# Reading an antibody interface, one candidate at a time

The starting design is an antibody Fv, a paired heavy and light variable domain, modelled against a DUF4304 domain-containing protein from Actinopolyspora. Every structure here is computed, and every verdict on binding comes from a prediction, not a measurement.

Target sequence: MGQAQDVLAEMLRDDVAPALRELGLKGSGKRYRLPSREYLAEIGIQSSLSSSSEWLKFTVNVSVIHRAGYKELRESRTHLPERPSPNTMYSTSCQWQQRLGKLVDGQDRWWVLDAEGESRQEVAADLVAAVRDAGLPALRARIEGAA

Starting design: VH: EVQLQQSGAELVKPGASVKLSCTASGFNITSYDIHWVKQRPEQGLEWIGRIYAGDGSIKYDPKFQGKATITADTSSNTAYLQLSSLTSEDTAVYYCARGVWMKYWGQGTTLTVSS VL: DIVLTQSQKFMSTSVGDRVSVTCKASQNVANLLAWYQQKPGQSPKALIYSATRRFSGVPDRFTGSGSGTDFTLTISNVQSEDLAEYFCQQIYEYPLTFGGGTKLEIK

The two are predicted to dock like this:
């Protein structure tokens, strides 16, 4: 694992996950869920691949999958994974997915971390605020409103 | 204090090679990307490539593959840019810069290729 | 390669004015764009990262805006020391690329 990947892992473990858990999300690392019997409602961190350890960029996906609909779809599309990813668009009516930046202000957004962690505090605060103010409300609307 | 000190101006003949240096102070060269950037008179800035001495990875703009060779010497805290088979098109100022956002720049090295 | 176009090669302004330098990307670069200032005879100096964020020590009269393909550097209350060439740069994908530059003249 590269040095920038270590910074990402540490930020998620120490700065982000605790804050997201206080907001009612479950999970760790790159994957968090809002508990629901009917829906798989998740936030996923999607990092780009890099040949360098010096810096990385990541974006965030917000995904709601109807559990029963997905299970039924898997019966006819057997290549679909048993555990779907919040970072994959499955092109089905049982899934809603959106980039977190789009939910915040309509713009695609990526966060950048360097191997020295110079932006770690800023990135963590921005990420938590975006989830609190846009991501989590969108998840709640989708699972509670039965959209 | 972070500084990048570049080697002095070069006057060279076509067909020769030259090796430019960029010595870091105030940080370890293994901790950040070091980029090389070319600027011709009245031209914009052209990214040549970068090295991350921490893992030895190097990336070039394809336009400079074969022309440029980027290396680093961690014991001297110095990055290098070697340019081969020089032509008048290589006459430019060459900068080194640190980090993904290129916050810190060297003072530049003027290379003149003249017959 | 991602092409960054700064359509205004030269701009003229006066002390105290507000001026905007534009940068258009040939494809979406999200917020992964920087702005640099280069005064005559000097190396570039970093102004803005992540499209809108000022580096420490950059006066707050310099403001970056935009996302996706259309970006703007705005200089409010222009000062005589702002005489420079301004470049945008993307870090969305390799090879990293710069805009062609905009020379700001102060009359």
């Amino acid at each position: 694992m590269g040095q920038a990947q270590d910074v990402l892992a540490e930020m998620l473990r120490d700065d982000v996950a605790p804050a997201l858990r206080e907001l009612g999300l479950k999970g760790s690392g790159k994957r968090y869920r809002l508990p629901s019997r009917e829906y798989l409602a998740e936030i996923g961190i999607q990092s780009s691949l890099s040949s360098s350890s010096e810096w990385l960029k990541f974006t965030v996906n917000v995904s709601v999958i109807h559990r029963a609909g997905y299970k039924e779809l898997r019966e006819s599309r057997t290549h679909l994974p048993e555990r779907p990813s919040p970072n994959t668009m499955y092109s089905t009516s049982c899934q809603w997915q959106q980039r977190l930046g789009k939910l915040v202000d309509g713009q695609d957004r990526w966060w950048v971390l360097d191997a020295e962690g110079e932006s770690r505090q800023e990135v963590a605060a921005d990420l938590v605020a975006a989830v609190r103010d846009a991501g989590l409300p969108a998840l709640r609307a989708r699972i509670e409103g039965a959209a | 204090e972070v500084q990048l000190q570049q080697s002095g101006a070069e006057l060279v003949k076509p067909g020769a090679s030259v090796k430019l240096s960029c010595t870091a102070s105030g940080f370890n060269i293994t901790s950040y990307d070091i980029h090389w950037v070319k600027q011709r008179p009245e031209q914009g800035l052209e990214w040549i490539g970068r090295i991350y001495a921490g893992d030895g990875s190097i990336k070039y703009d394809p336009k400079f593959q074969g022309k440029a060779t980027i290396t680093a010497d961690t014991s001297s805290n110095t990055a290098y840019l070697q340019l081969s088979s020089l032509t008048s098109e290589d006459t430019a100022v060459y900068y080194c810069a640190r980090g993904v956002w290129m916050k810190y720049w060297g003072q530049g090295t003027t290379l003149t290729v003249s017959s | 390669d991602i092409v960054l176009t700064q359509s205004q090669k030269f701009m003229s302004t006066s002390v105290g004015d507000r001026v905007s330098v534009t940068c258009k990307a040939s494809q979406n670069v999200a917020n992964l764009l920087a702005w640099y200032q280069q005064k005559p005879g000097q190396s570039p100096k970093a102004l803005i990262y992540s499209a809108t964020r000022r580096f420490s020590g950059v006066p707050d009269r310099f403001t970056g805006s935009g996302s996706g393909t259309d970006f703007t550097l705005t200089i409010s209350n222009v000062q005589s020391e702002d005489l420079a060439e301004y470049f945008c740069q993307q870090i969305y994908e390799y090879p990293l690329t710069f805009g062609g530059g905009t020379k700001l003249e102060i009359k």

Residues are numbered sequentially along each chain, not by an antibody convention.

The Fv sits mostly on loops and strands. Its heavy chain meets the target's S53, E54, W55, E116 and E118, with heavy-chain R98 forming a salt bridge to E118. The light chain covers target W55, K57 and the loop from Q107 to W110, while light-chain R53 pairs with E122 and D126 on a target helix.

## 1. Heavy-chain R50H/K59Q with light-chain Y92W

Does this candidate weaken or strengthen the predicted association? It strengthens it greatly, and becomes the working design.

Light-chain W92 in CDR-L3 keeps the tyrosine's backbone hydrogen bond to target K57 and adds packing against K57 and W110, plausibly through its broader ring. In CDR-H2, heavy-chain Q59 hydrogen-bonds to target S51, where lysine had no steady partner. Heavy-chain position 50 only grazes the target before and after. The three replacements arrive together, so none can claim the credit alone.

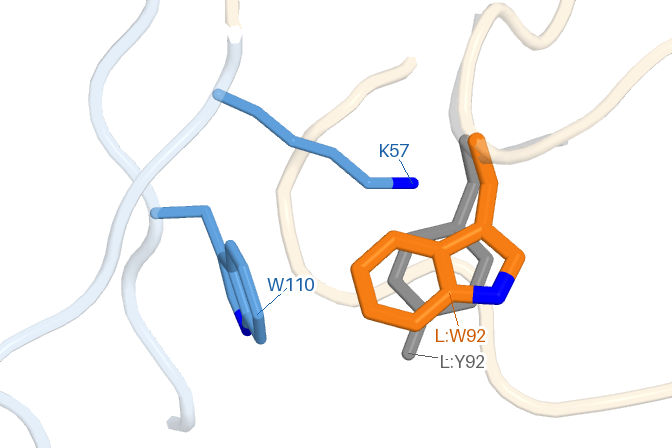
Light-chain Y92W beside target K57 and W110, with the old side chain gray, the new one orange and target residues blue. Here and below, any dashes link polar atoms that lie close in one sampled model; the discussion ignores those that don't recur across predictions.

## 2. Light-chain A30S/N31D/R53S

Would these replacements be a gain or a loss for predicted binding? A large loss, with no reliable placement on the target.

In the working design, light-chain A30 rests on target D108 and W110, and light-chain N31 touches R109 and hydrogen-bonds to the W110 backbone. Light-chain R53 forms a salt bridge with target E122. Removing that positive charge while adding a negative one near D108 may suit this acidic surface poorly, though the effects cannot be separated.

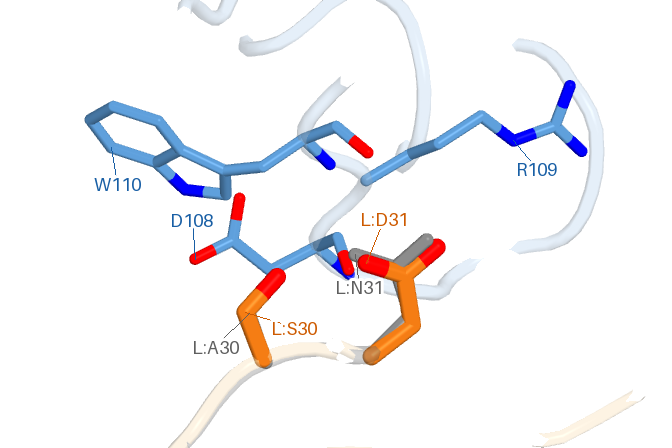
Light-chain N31D and A30S with target D108, R109 and W110.

## 3. Heavy-chain S31Y

Is the modelled result a better binder, a worse one or an equivalent? A far worse one, without a trustworthy pose.

Heavy-chain S31 in CDR-H1 lies against target E116. Tyrosine keeps a hydroxyl but carries it on a large ring, for which there may be no room.

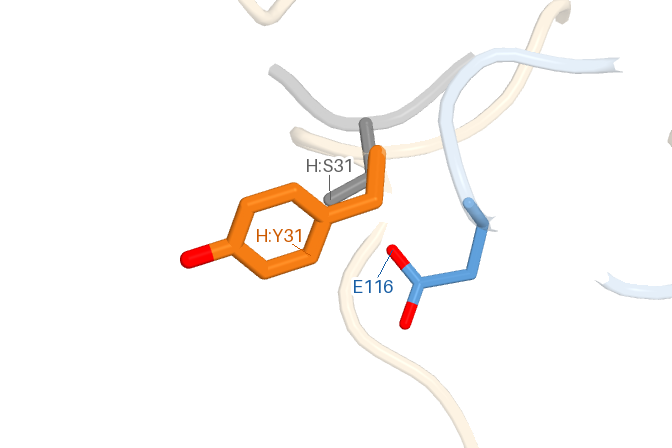
Heavy-chain S31Y near target E116.

## 4. Heavy-chain D33A

If only improvements in predicted binding count, does D33A qualify? It does, and this candidate becomes the working design.

Heavy-chain D33 in CDR-H1 hydrogen-bonds to target S52, but also holds its negative charge close to target E54. Alanine gives up the bond and still packs against E54. Relief from repulsion probably outweighs the lost hydrogen bond.

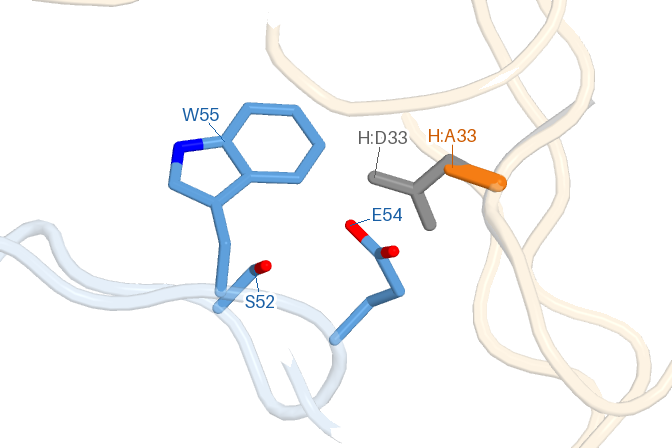
Heavy-chain D33A with target S52, E54 and W55.

## 5. Light-chain L32R

Does L32R hurt predicted binding? Yes, badly, and the model finds no convincing pose.

Light-chain L32 in CDR-L1 nestles against target K57, W110 and V112. Arginine would put a long, charged side chain into a largely nonpolar patch beside a lysine, a likely mismatch.

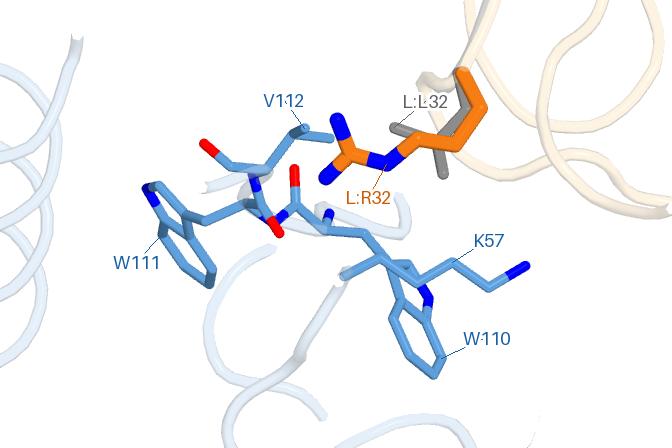
Light-chain L32R with target K57, W110, W111 and V112.

## 6. Heavy-chain Y32F

Would Y32F make the binder better? Probably not; predicted binding looks unchanged, so tyrosine stays.

Heavy-chain Y32 in CDR-H1 packs against target E116 and E118 and hydrogen-bonds to E118. Phenylalanine keeps the packing without the bond, suggesting that the hydroxyl contributes little.

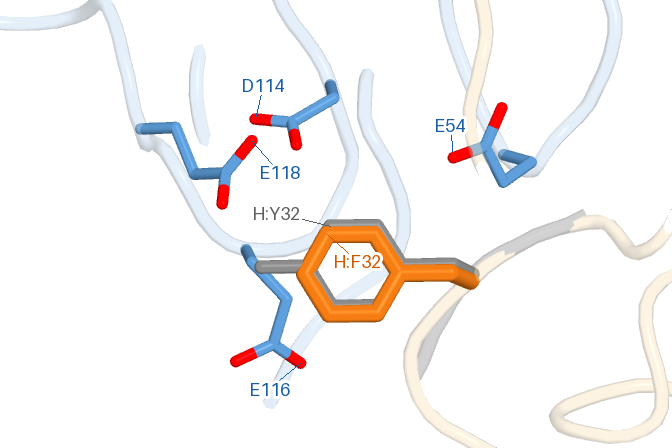
Heavy-chain Y32F with target E54, D114, E116 and E118.

## 7. Heavy-chain H35R

Does H35R weaken or strengthen the modelled association? It strengthens it, and joins the working design.

Heavy-chain H35 in CDR-H1 leans on target W55, whereas arginine reaches E54 and forms a salt bridge. Heavy-chain D55 also gains a hydrogen bond to the target's S53 backbone. Meanwhile, heavy-chain Y32 loses contact with target E118, and heavy-chain Y52 with S53. The new charge pair likely helps pay for those losses.

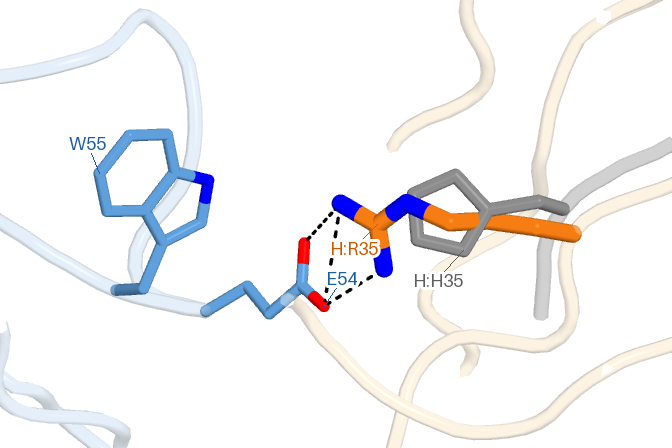
Heavy-chain H35R with target E54 and W55.

## 8. Heavy-chain S31A

Would S31A be a gain or a loss for predicted binding? Neither, and serine is kept.

Alanine packs against target E116 as serine does, and heavy-chain Y32 regains its packing and hydrogen bond with E118. Given the tyrosine result, small size seems to matter more at position 31 than a hydroxyl.

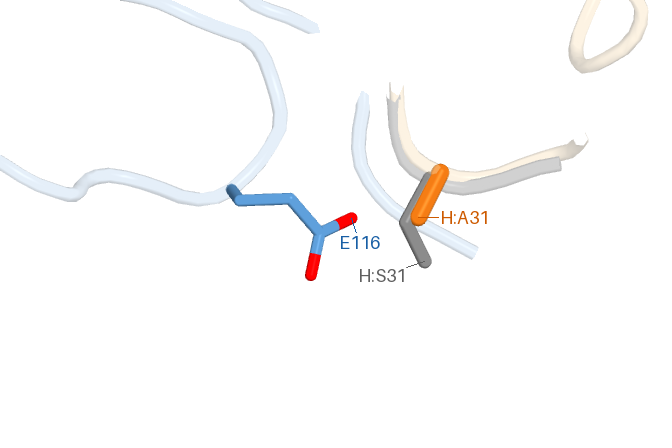
Heavy-chain S31A near target E116.

## 9. Heavy-chain S57L/G99S with light-chain L32D

Is this candidate predicted to be better, worse or equivalent? Far worse, with no dependable pose.

Heavy-chain S57 and G99 only brush target S52 and E54, respectively, while light-chain L32 packs against target K57 and V112. Aspartate might pair with the lysine, but sacrifices a hydrophobic side chain. Both charges have now fared badly at this position, although here the heavy-chain replacements could also be responsible.

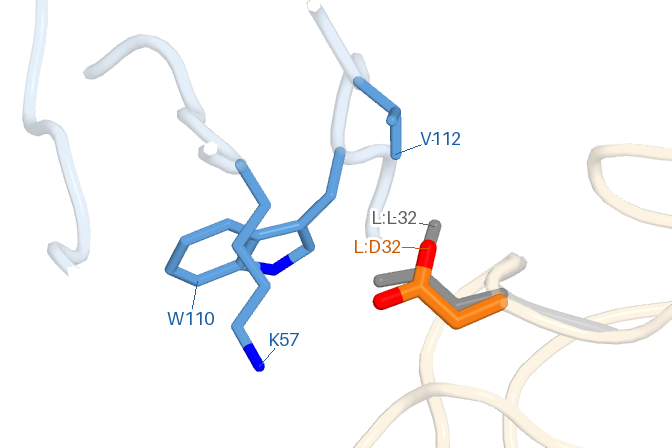
Light-chain L32D with target K57, W110 and V112.

## 10. Light-chain W92K

Does W92K earn a place by improving predicted binding? No, it lowers it sharply.

Light-chain W92 packs against target K57 and W110, with a backbone hydrogen bond to K57. Lysine loses all this and merely skims W55. The pose shifts: heavy-chain A33 leaves target E54 for E116, and other heavy-chain contacts rearrange. The tryptophan ring appears to anchor the Fv, and a lysine may also be repelled by K57.

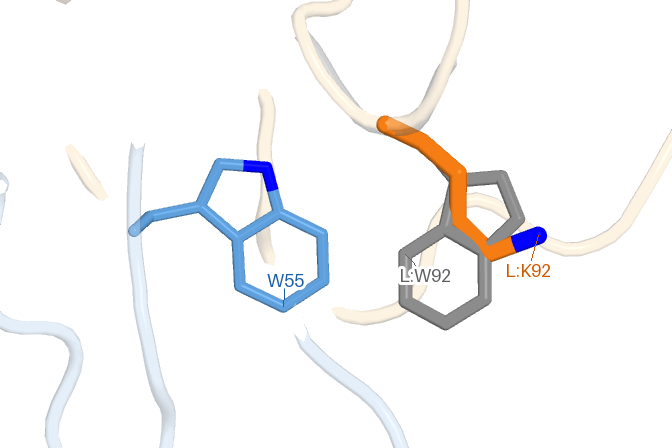
Light-chain W92K with target W55.

## 11. Heavy-chain R35Q/Y52K with light-chain A30N

Is this trio expected to hurt binding? Yes, severely, and its placement is uncertain.

In the working design, heavy-chain R35 forms a salt bridge with target E54, heavy-chain Y52 packs against the same glutamate, and light-chain A30 touches target W110. Losing both the arginine and the ring around E54 is a plausible cause, and the new lysine does not rescue the candidate. No single replacement is isolated.

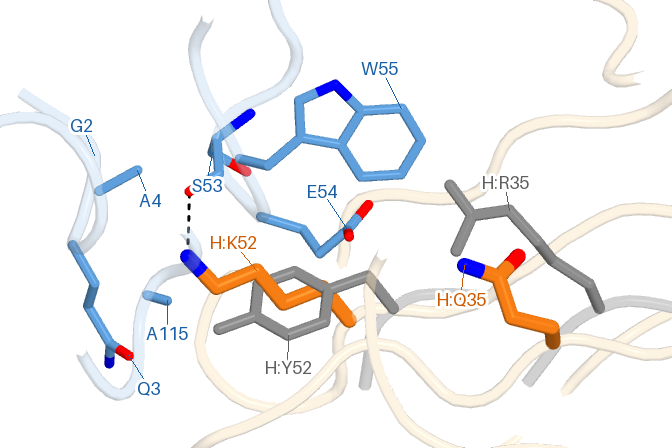
Heavy-chain Y52K and R35Q with target residues including S53, E54 and W55.

## 12. Heavy-chain Y52H

Would Y52H improve the binder? Probably not; it looks far worse in the prediction.

Histidine at this CDR-H2 position packs against target E54 just as tyrosine does, so the contacts do not explain the drop. The larger ring may simply fit better.

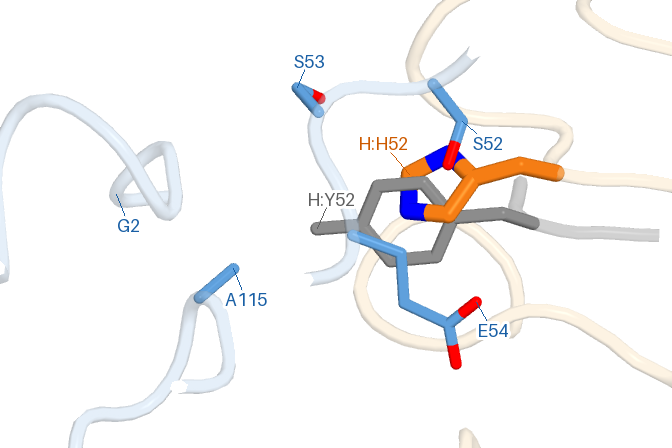
Heavy-chain Y52H with target residues including S52, S53 and E54.

## 13. Light-chain Y49I

Does Y49I weaken or strengthen the predicted association? It does neither, and the working design stands.

Light-chain Y49, a framework residue, packs against target E122 and hydrogen-bonds to it. Isoleucine makes no lasting contact, while heavy-chain Q59 picks up a hydrogen bond to target S51. The tyrosine's contacts seem dispensable, or their loss is offset.

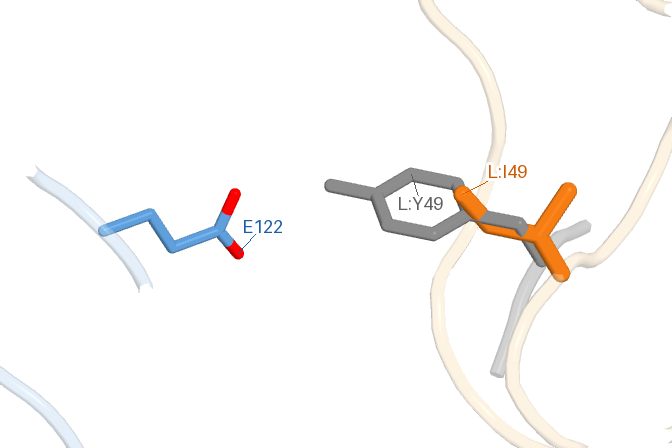
Light-chain Y49I near target E122.

## 14. Heavy-chain A33D/I34M with light-chain W92Q

Is this combination a gain or a loss for modelled binding? A large loss, with no reliable pose.

Heavy-chain A33D restores a negative charge beside target E54, and light-chain W92Q removes the ring that packs against target K57 and W110. Heavy-chain I34 has no steady target contact to lose. Earlier candidates make the charge and the missing ring likely culprits, in unknown proportions.

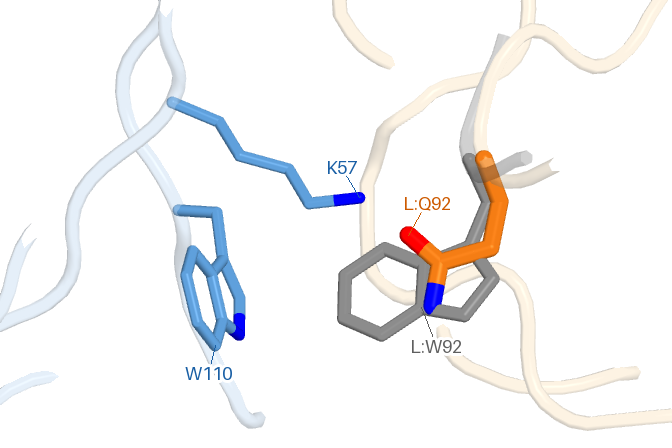
Light-chain W92Q with target K57 and W110.

## 15. Heavy-chain S31I/D55H with light-chain N31Q

Is the predicted binder better, worse or equivalent? Far worse, and the model cannot place it with confidence.

Heavy-chain S31I adds bulk beside target E116. Heavy-chain D55H replaces a residue that hydrogen-bonds to target S53, including its backbone. Light-chain N31Q lengthens the amide side chain at a position that hydrogen-bonds to the target's W110 backbone. Any of these could upset a close fit.

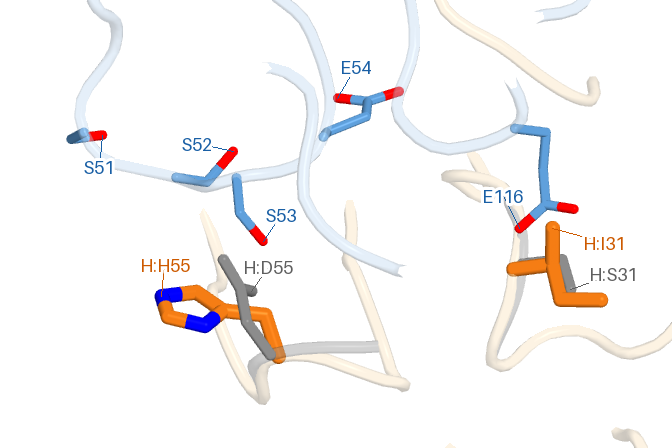
Heavy-chain D55H and S31I with target residues including S52, S53, E54 and E116.

## What this target wants

The best design is candidate 7, carrying heavy-chain D33A/H35R/R50H/K59Q and light-chain Y92W. It is predicted to bind far better than the starting design, with a confidently modelled interface.

Final design: VH: EVQLQQSGAELVKPGASVKLSCTASGFNITSYAIRWVKQRPEQGLEWIGHIYAGDGSIQYDPKFQGKATITADTSSNTAYLQLSSLTSEDTAVYYCARGVWMKYWGQGTTLTVSS VL: DIVLTQSQKFMSTSVGDRVSVTCKASQNVANLLAWYQQKPGQSPKALIYSATRRFSGVPDRFTGSGSGTDFTLTISNVQSEDLAEYFCQQIWEYPLTFGGGTKLEIK

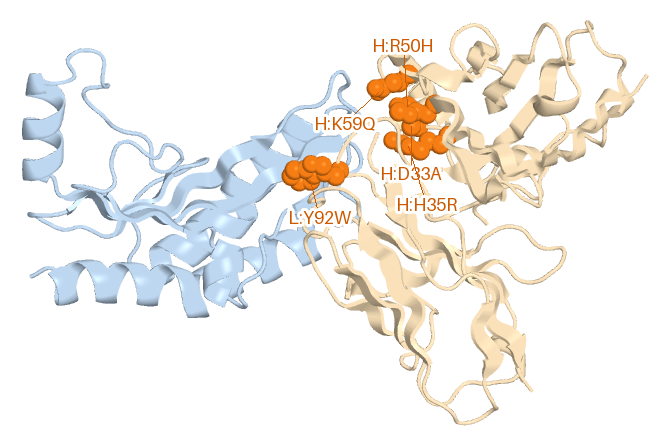
The final complex, with the target pale blue, the binder pale orange and side chains that differ from the start as orange spheres.

Around target E54, the predictions favor arginine at heavy-chain 35, a small neutral residue at 33 and tyrosine at 52. Beside target E116, they favor serine or alanine at heavy-chain 31. On the patch formed by target K57, W110 and V112, they favor nonpolar packing from light-chain W92 and L32.

The modelled interface also retains the salt bridges of heavy-chain R98 and light-chain R53, the hydrogen bonds of heavy-chain D55 and light-chain N31, and the packing of heavy-chain V100 and light-chain I91 on target W55, though none is tested alone. The heavy-chain Y32 hydroxyl and light-chain Y49 look negotiable.

The predictions argue against a negative charge at heavy-chain 33, bulk at heavy-chain 31, and charged side chains at light-chain 32 or 92.